The starting design is a nanobody, a single antibody domain, set against an archaeal protein of the 6-pyruvoyl tetrahydropterin synthase family.

The target sequence is: MYLSIDGWKSNFTFSAGHMIPAHKKCSRLHGHTYAVHARVHGEQDKSGMIVDFAVVKDAMRKIVDELDHRVLLPKKGVVKEKNEVTIIEDGKRYVFPETDVVLIDVPSLTAENLAKYVLEKICKEIKNENISEIEIGISEGWGQDAWVSKRL

The nanobody starts as: QVQLQESGGGLVQAGDSLRLSCAASGRISSNWYMGWFRQAPGKEREFVAASGEVDIYADSVKGRFTISRNNAKNTVYLQMNSLKPEDTAVYYCVAFRPTGYVTIKELQRNGYWGQGTQVTVSS

Modelled complex:
Amino acid sequence: MYLSIDGWKSNFTFSAGHMIPAHKKCSRLHGHTYAVHARVHGEQDKSGMIVDFAVVKDAMRKIVDELDHRVLLPKKGVVKEKNEVTIIEDGKRYVFPETDVVLIDVPSLTAENLAKYVLEKICKEIKNENISEIEIGISEGWGQDAWVSKRL
Amino acid sequence: QVQLQESGGGLVQAGDSLRLSCAASGRISSNWYMGWFRQAPGKEREFVAASGEVDIYADSVKGRFTISRNNAKNTVYLQMNSLKPEDTAVYYCVAFRPTGYVTIKELQRNGYWGQGTQVTVSS
């Protein structure tokens, strides 16, 4: 049995900017409205529950709020200096206030890598012996979702 | 006080699709769960899917069945794709007003039930 949360319908959405190095068009600063989707697989316990879906929703809300209205950059390849974050992409220098940036430990901010980051964060927040698998989907508003999963 | 009317059942071949509908009469708000159980010949009634604050699915229908709602019409839909002979059953609509956490047992015990619609999948 699995619980399914559609991020568009349940308003687990956020707006963020990013750039993808060495991509002709996507290497420019641009943004999306993202949706975060979840599927939580497991068996019912004696009370008939897999997991308290309020716990799942709270974990999703926390992550969405962390990423919303931010510029998402990889941890590596930026310079932090005097409350600013600098990245050089294709000979262009971008400087952001540190508080406008979220640094994410992934090679690049593709939808798949963002989904991996979100999955890792969700798995740390949700601990229940009845859960067998968690899937996380990220939509960029192009009609394609990136899905990743972890068996527990 | 709440009455449920299923439609869209029938006889189809394996691999075909069907869409079940269930319309509710009476007052149902968006926080109610509406969903589907099925009963195959000689078997107990089993949970298929429900939609409310979250959507809940049986593992046996993953990737094949999709539940959806139109709250303005008090109607729940079950899109059934890639049908198999094992999906042959009477499909019952259920509606339930939650007072806390939703469990499959509470849906069965305290839900309003439709009369069912037959789905037959031939090989």

Every structure here is a computer model, and every outcome is a prediction drawn from those models rather than a measurement. Residues are numbered sequentially along each chain, not by an antibody numbering scheme.

The binder's CDR2 loop lies along the target's first strand, with D55 and Y57 making backbone hydrogen bonds to target S4 and Y2. Binder V54 and I56 rest on a greasy patch formed by target M1, L3, I5 and F53. Salt bridges join binder E53, D55 and K62 to target K57, K9 and E135, respectively. From CDR3, Y101 reaches target M49 and D52, while I104 meets target M1 and Q44.

The first variant is Y57H. Besides its backbone bond, this CDR2 tyrosine lays its side chain against target Y2 and S4. The variant scores far below the starting design, and the model cannot place it on the target with confidence. Histidine's smaller, more polar ring may be a poor cover for this stretch of strand.

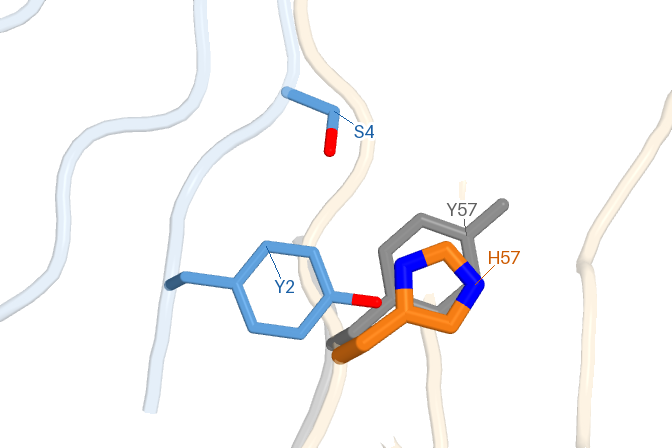
Y57H beside target Y2 and S4, with the old side chain in gray, the new one in orange and target residues in blue. Dashes in these pictures mark polar contacts in a single prediction; the description keeps to bonds found in a majority of the models.

D59E lengthens an acidic CDR2 residue that leans on target M1 and hydrogen bonds to its backbone. This one scores above the start and becomes the best design so far. The glutamate gives up that bond but stays against M1, and now also touches and hydrogen bonds to target H41. The extra carbon probably supplies the reach, a gain that seems to outweigh binder K62 ending up near the similarly charged target R39.

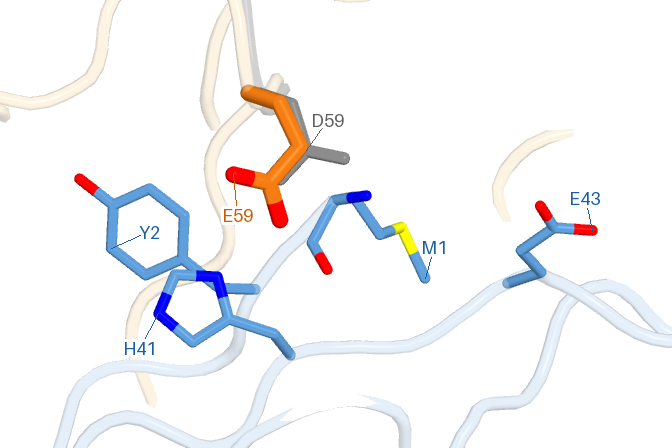
D59E with target M1, Y2, H41 and E43.

Next, on top of D59E, A58G removes a methyl group from a CDR2 residue that only grazes target M1 and Y2. It scores below the best design so far. Glycine grazes the same residues, while elsewhere binder E53 loses a backbone hydrogen bond to target K57, and the K62 charge clash goes away. Local contacts explain little, though glycine may loosen a segment that needs to hold its shape.

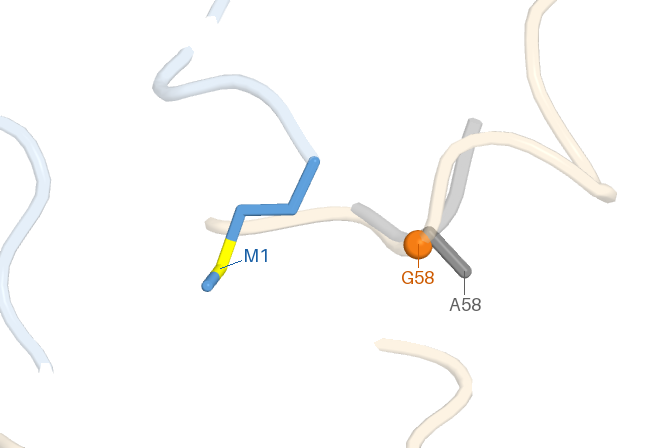
A58G next to target M1.

V54S puts a small polar residue in place of the CDR2 valine nestled against target I5 and F53. The score falls far below the best design so far, with no reliable binding position. Serine probably covers too little of those hydrophobic side chains, and they offer its hydroxyl no partner.

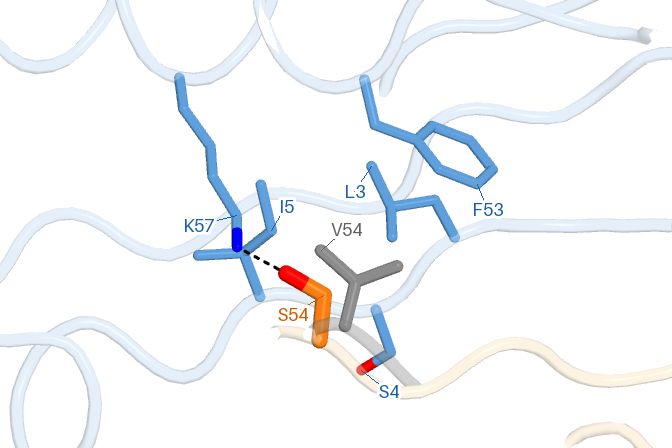
V54S among target L3, S4, I5, F53 and K57.

Y33W/P98F/I104L changes two loops at once. In CDR1, Y33 just brushes target F53. In CDR3, P98 has no lasting contact and I104 sits against target M1 and Q44. The combination scores above the best design so far and is carried forward with D59E.

W33 now presses on target F53, while neither F98 nor L104 holds a steady contact. Binder F47, in the framework, comes against target M1. Binder Y101 trades target D52 for G48, which binder T103 leaves. A larger ring against F53 is a plausible benefit, but the credit cannot be divided among the three mutations.

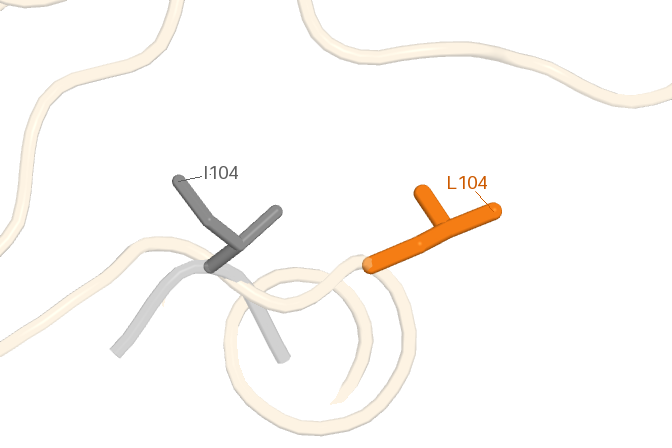
I104L, with the old binder laid onto the new pose and no target residue near enough to draw.

In D55G/Y57Q/Y101F, the first two positions are the ones bonded to the target's backbone, with Y57 also covering Y2 and S4. Binder Y101 lies on target G48, M49 and I50. The result lands far below the best design so far. Both backbone bonds survive and Q57 adds hydrogen bonds to target Y2 and S4, but it no longer packs against S4. F101 loses target I50, and binder F98 picks up target F53. The missing ring at 57 and a more flexible glycine at 55 are both suspects, and the extra hydrogen bonds do not appear to compensate.

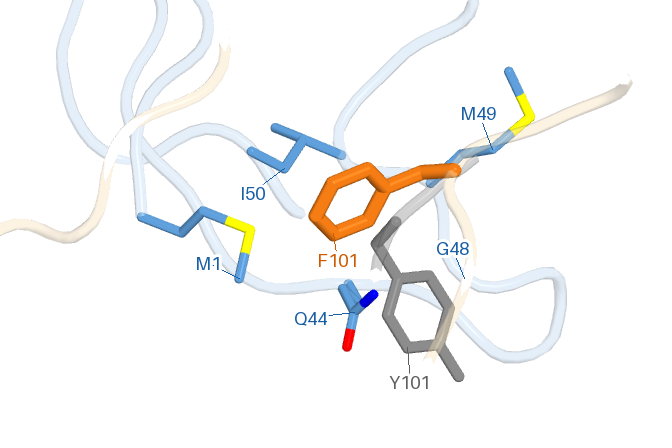
Y101F with target M1, Q44, G48, M49 and I50.

D55T/I56K alters two CDR2 neighbors: D55, with its backbone bond to target S4, and I56, tucked against target M1, L3 and F53. It scores far below the best design so far and finds no convincing pose. A lysine charge in such greasy surroundings is the likelier problem, although the threonine may contribute.

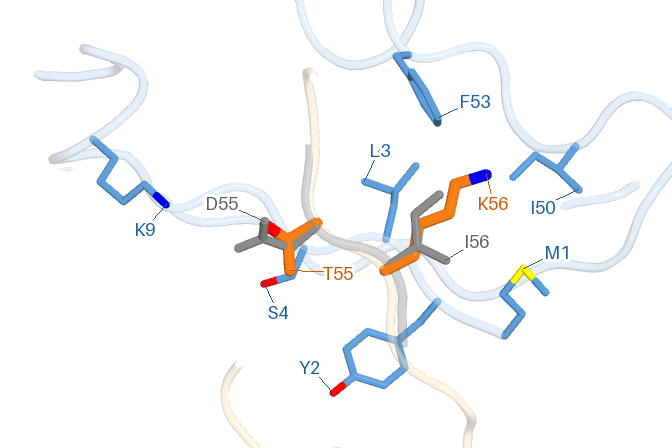
D55T/I56K laid onto the earlier design's pose, near target M1, Y2, L3, S4, K9, I50 and F53.

Y57W tries a larger aromatic in place of the tyrosine over target Y2 and S4. Its score is far below that of the best design so far. Tryptophan keeps the backbone bond and the contact with Y2, but lets go of S4. The site seems to depend on the shape of the ring, so added bulk is no substitute for fit.

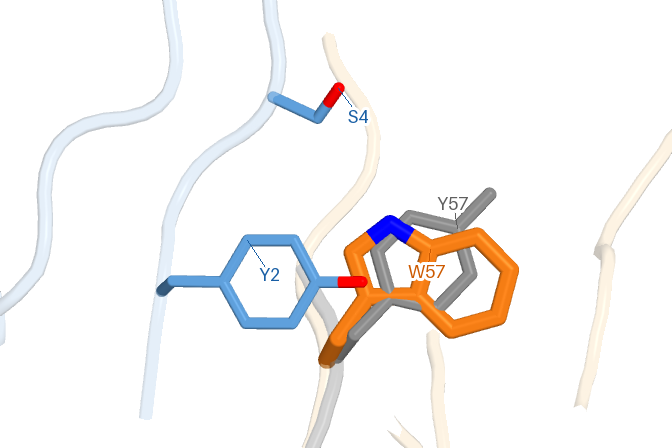
Y57W beside target Y2 and S4.

D55N/G100L/V102R removes the charge from D55, whose backbone pairs with target S4, and enlarges two CDR3 residues. G100 lightly touches target M49 and F53, and V102 skims target M1. The variant comes in far below the best design so far, without a dependable pose. The larger side chains may crowd the nearby target loop, but no single cause can be picked out.

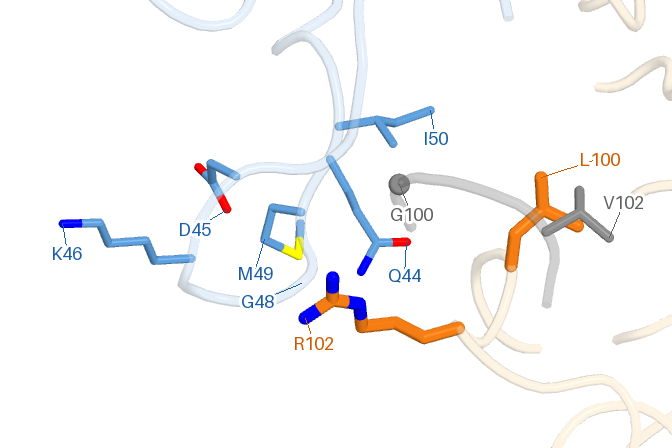
G100L and V102R laid onto the earlier design's pose, near target Q44, D45, K46, G48, M49 and I50.

Y57G/Y101F strips away the side chain covering target Y2 and S4, and takes the hydroxyl off the tyrosine on target G48, M49 and I50. This pair scores far below the best design so far, and its placement is uncertain. Losing the whole ring at 57 is the more drastic change, though Y101F has not been tested alone.

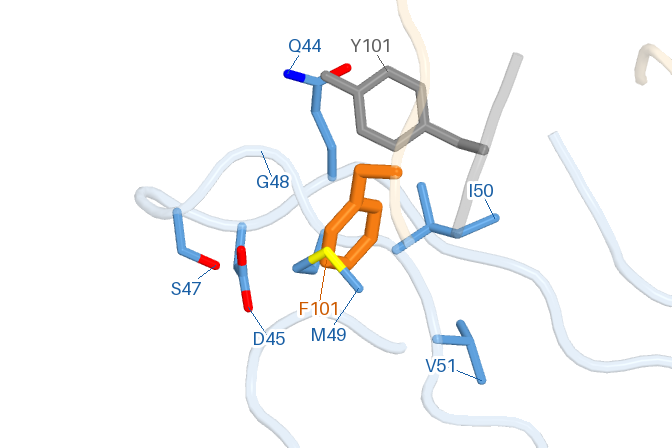
Y101F laid onto the earlier design's pose, with target Q44, D45, S47, G48, M49, I50 and V51.

Y57W/E59P again swaps the ring over target Y2 and S4, and also replaces the glutamate that contacts and hydrogen bonds to target M1 and H41. It ends up far below the best design so far, with no trustworthy pose. Tryptophan was already costly alone. Proline cannot make the side-chain bond to H41 and may also bend the backbone out of line.

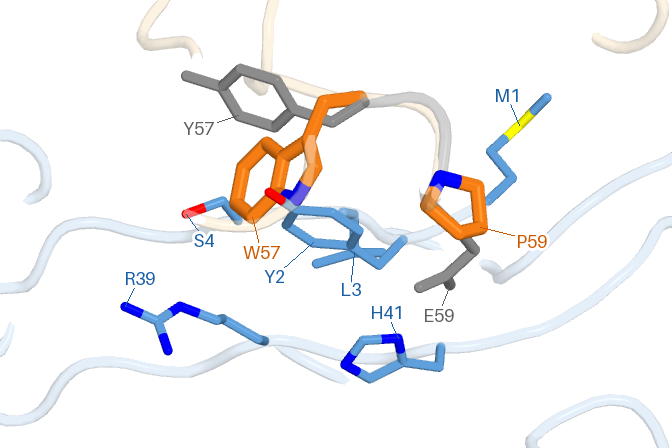
Y57W/E59P laid onto the earlier design's pose, near target M1, Y2, L3, S4, R39 and H41.

Y101K/T103L works on CDR3, where Y101 rests on target G48, M49 and I50, and T103 only brushes target Q44. The variant scores above the best design so far and takes its place, keeping the four mutations already adopted.

Neither new side chain makes much contact: K101 skims target Q44, K46 and G48, and L103 skims Q44. The gains appear nearby, as binder F98 settles against target M49 and F53, and binder G100 forms a backbone hydrogen bond with M49. The pair probably helps indirectly, by letting the loop sit differently.

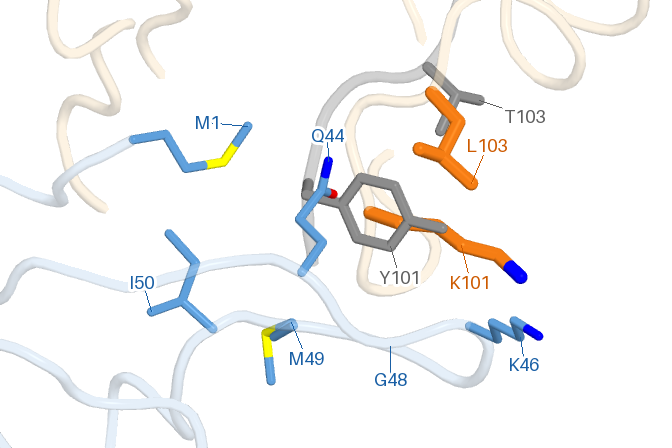
Y101K/T103L with target M1, Q44, K46, G48, M49 and I50.

D55E/Y57E places glutamates at both positions that pair with the target's backbone, one of them replacing the ring on target Y2 and S4. The score drops far below the best design so far, and the model settles on no clear pose. A flexible, charged side chain is probably a poor stand-in for that ring, while the effect of D55E cannot be separated out.

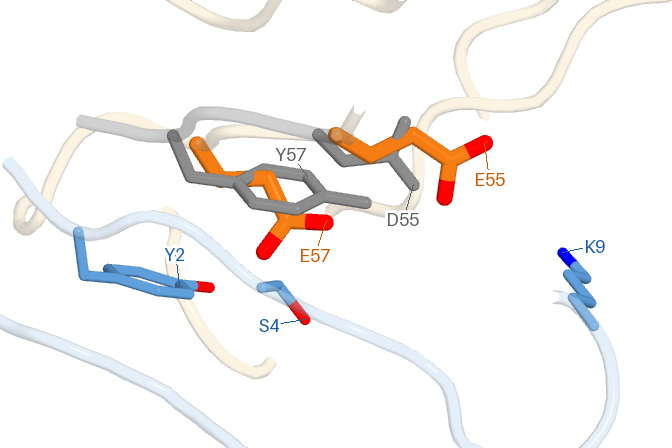
D55E/Y57E laid onto the earlier design's pose, near target Y2, S4 and K9.

Y57F removes only the hydroxyl from the tyrosine lying on target Y2 and S4. It scores about level with the best design so far, so the tyrosine stays. Phenylalanine keeps the backbone bond and both side-chain contacts, although binder E59 no longer packs against target H41. Together with the other changes at 57, this suggests that the six-membered ring matters and the hydroxyl is dispensable.

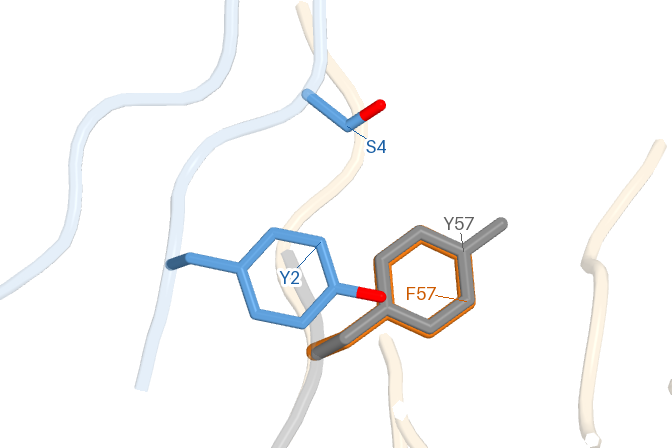
Y57F beside target Y2 and S4.

E59V/G100Q/K101N replaces the glutamate on target M1 and H41, the glycine bonded to the backbone of target M49, and the lysine skimming target Q44, K46 and G48. It scores below the best design so far.

V59 keeps M1 but loses H41. Q100 retains the backbone bond, lies against target M49, D52 and F53, and hydrogen bonds to the backbone of F53, while N101 brushes target S47 and G48. Binder L103 and L104 gain contacts around target Q44 and M1. However, binder F47 leaves target M1, binder F98 leaves target M49, and the salt bridge from binder E53 to target K57 breaks. The lost contacts seem to be worth more than the new ones, though no one mutation can be blamed.

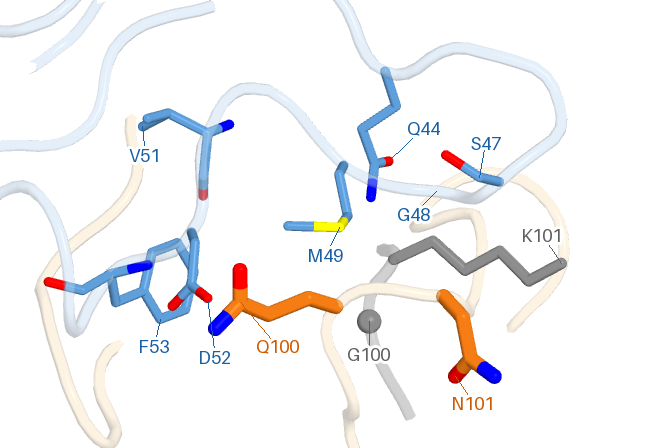
G100Q and K101N with target Q44, S47, G48, M49, V51, D52 and F53.

The best design overall is Y33W/D59E/P98F/Y101K/T103L/I104L, which scores far above the start and has a confidently modeled interface.

Its sequence is: QVQLQESGGGLVQAGDSLRLSCAASGRISSNWWMGWFRQAPGKEREFVAASGEVDIYAESVKGRFTISRNNAKNTVYLQMNSLKPEDTAVYYCVAFRFTGKVLLKELQRNGYWGQGTQVTVSS

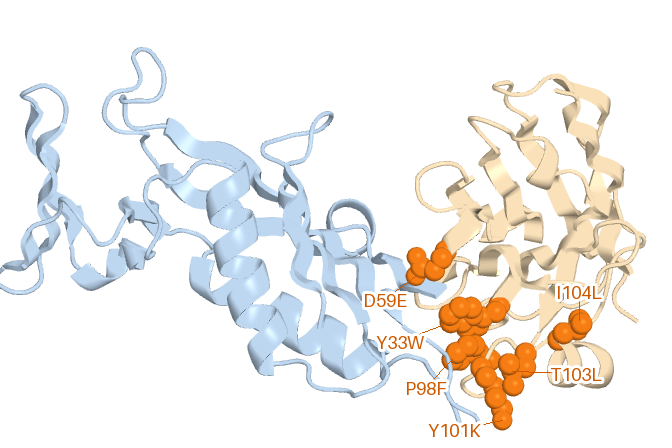
The final complex, with the target in pale blue, the binder in pale orange and the side chains that differ from the start as orange spheres.

For this target, the predictions favor a binder whose CDR2 pairs with the first strand through backbone bonds from positions 55 and 57. Position 57 does best with tyrosine or phenylalanine across target Y2 and S4. Hydrophobic residues at 54 and 56 suit the patch of target M1, L3, I5 and F53, and glutamate at 59 reaches target H41. Around this core, the best model has aromatics at 33 and 98 against target F53, a CDR3 backbone bonded to target M49 and Q44, and salt bridges from binder E53 and K62 to target K57 and E135.

The predictions argue against putting polar or charged side chains into the greasy patch, changing the ring size or removing the ring at 57, and placing glycine at 58. Aspartate is the safer choice at 55, although it was only ever replaced alongside other mutations. CDR3 appears to offer more freedom, provided the contacts around it are preserved.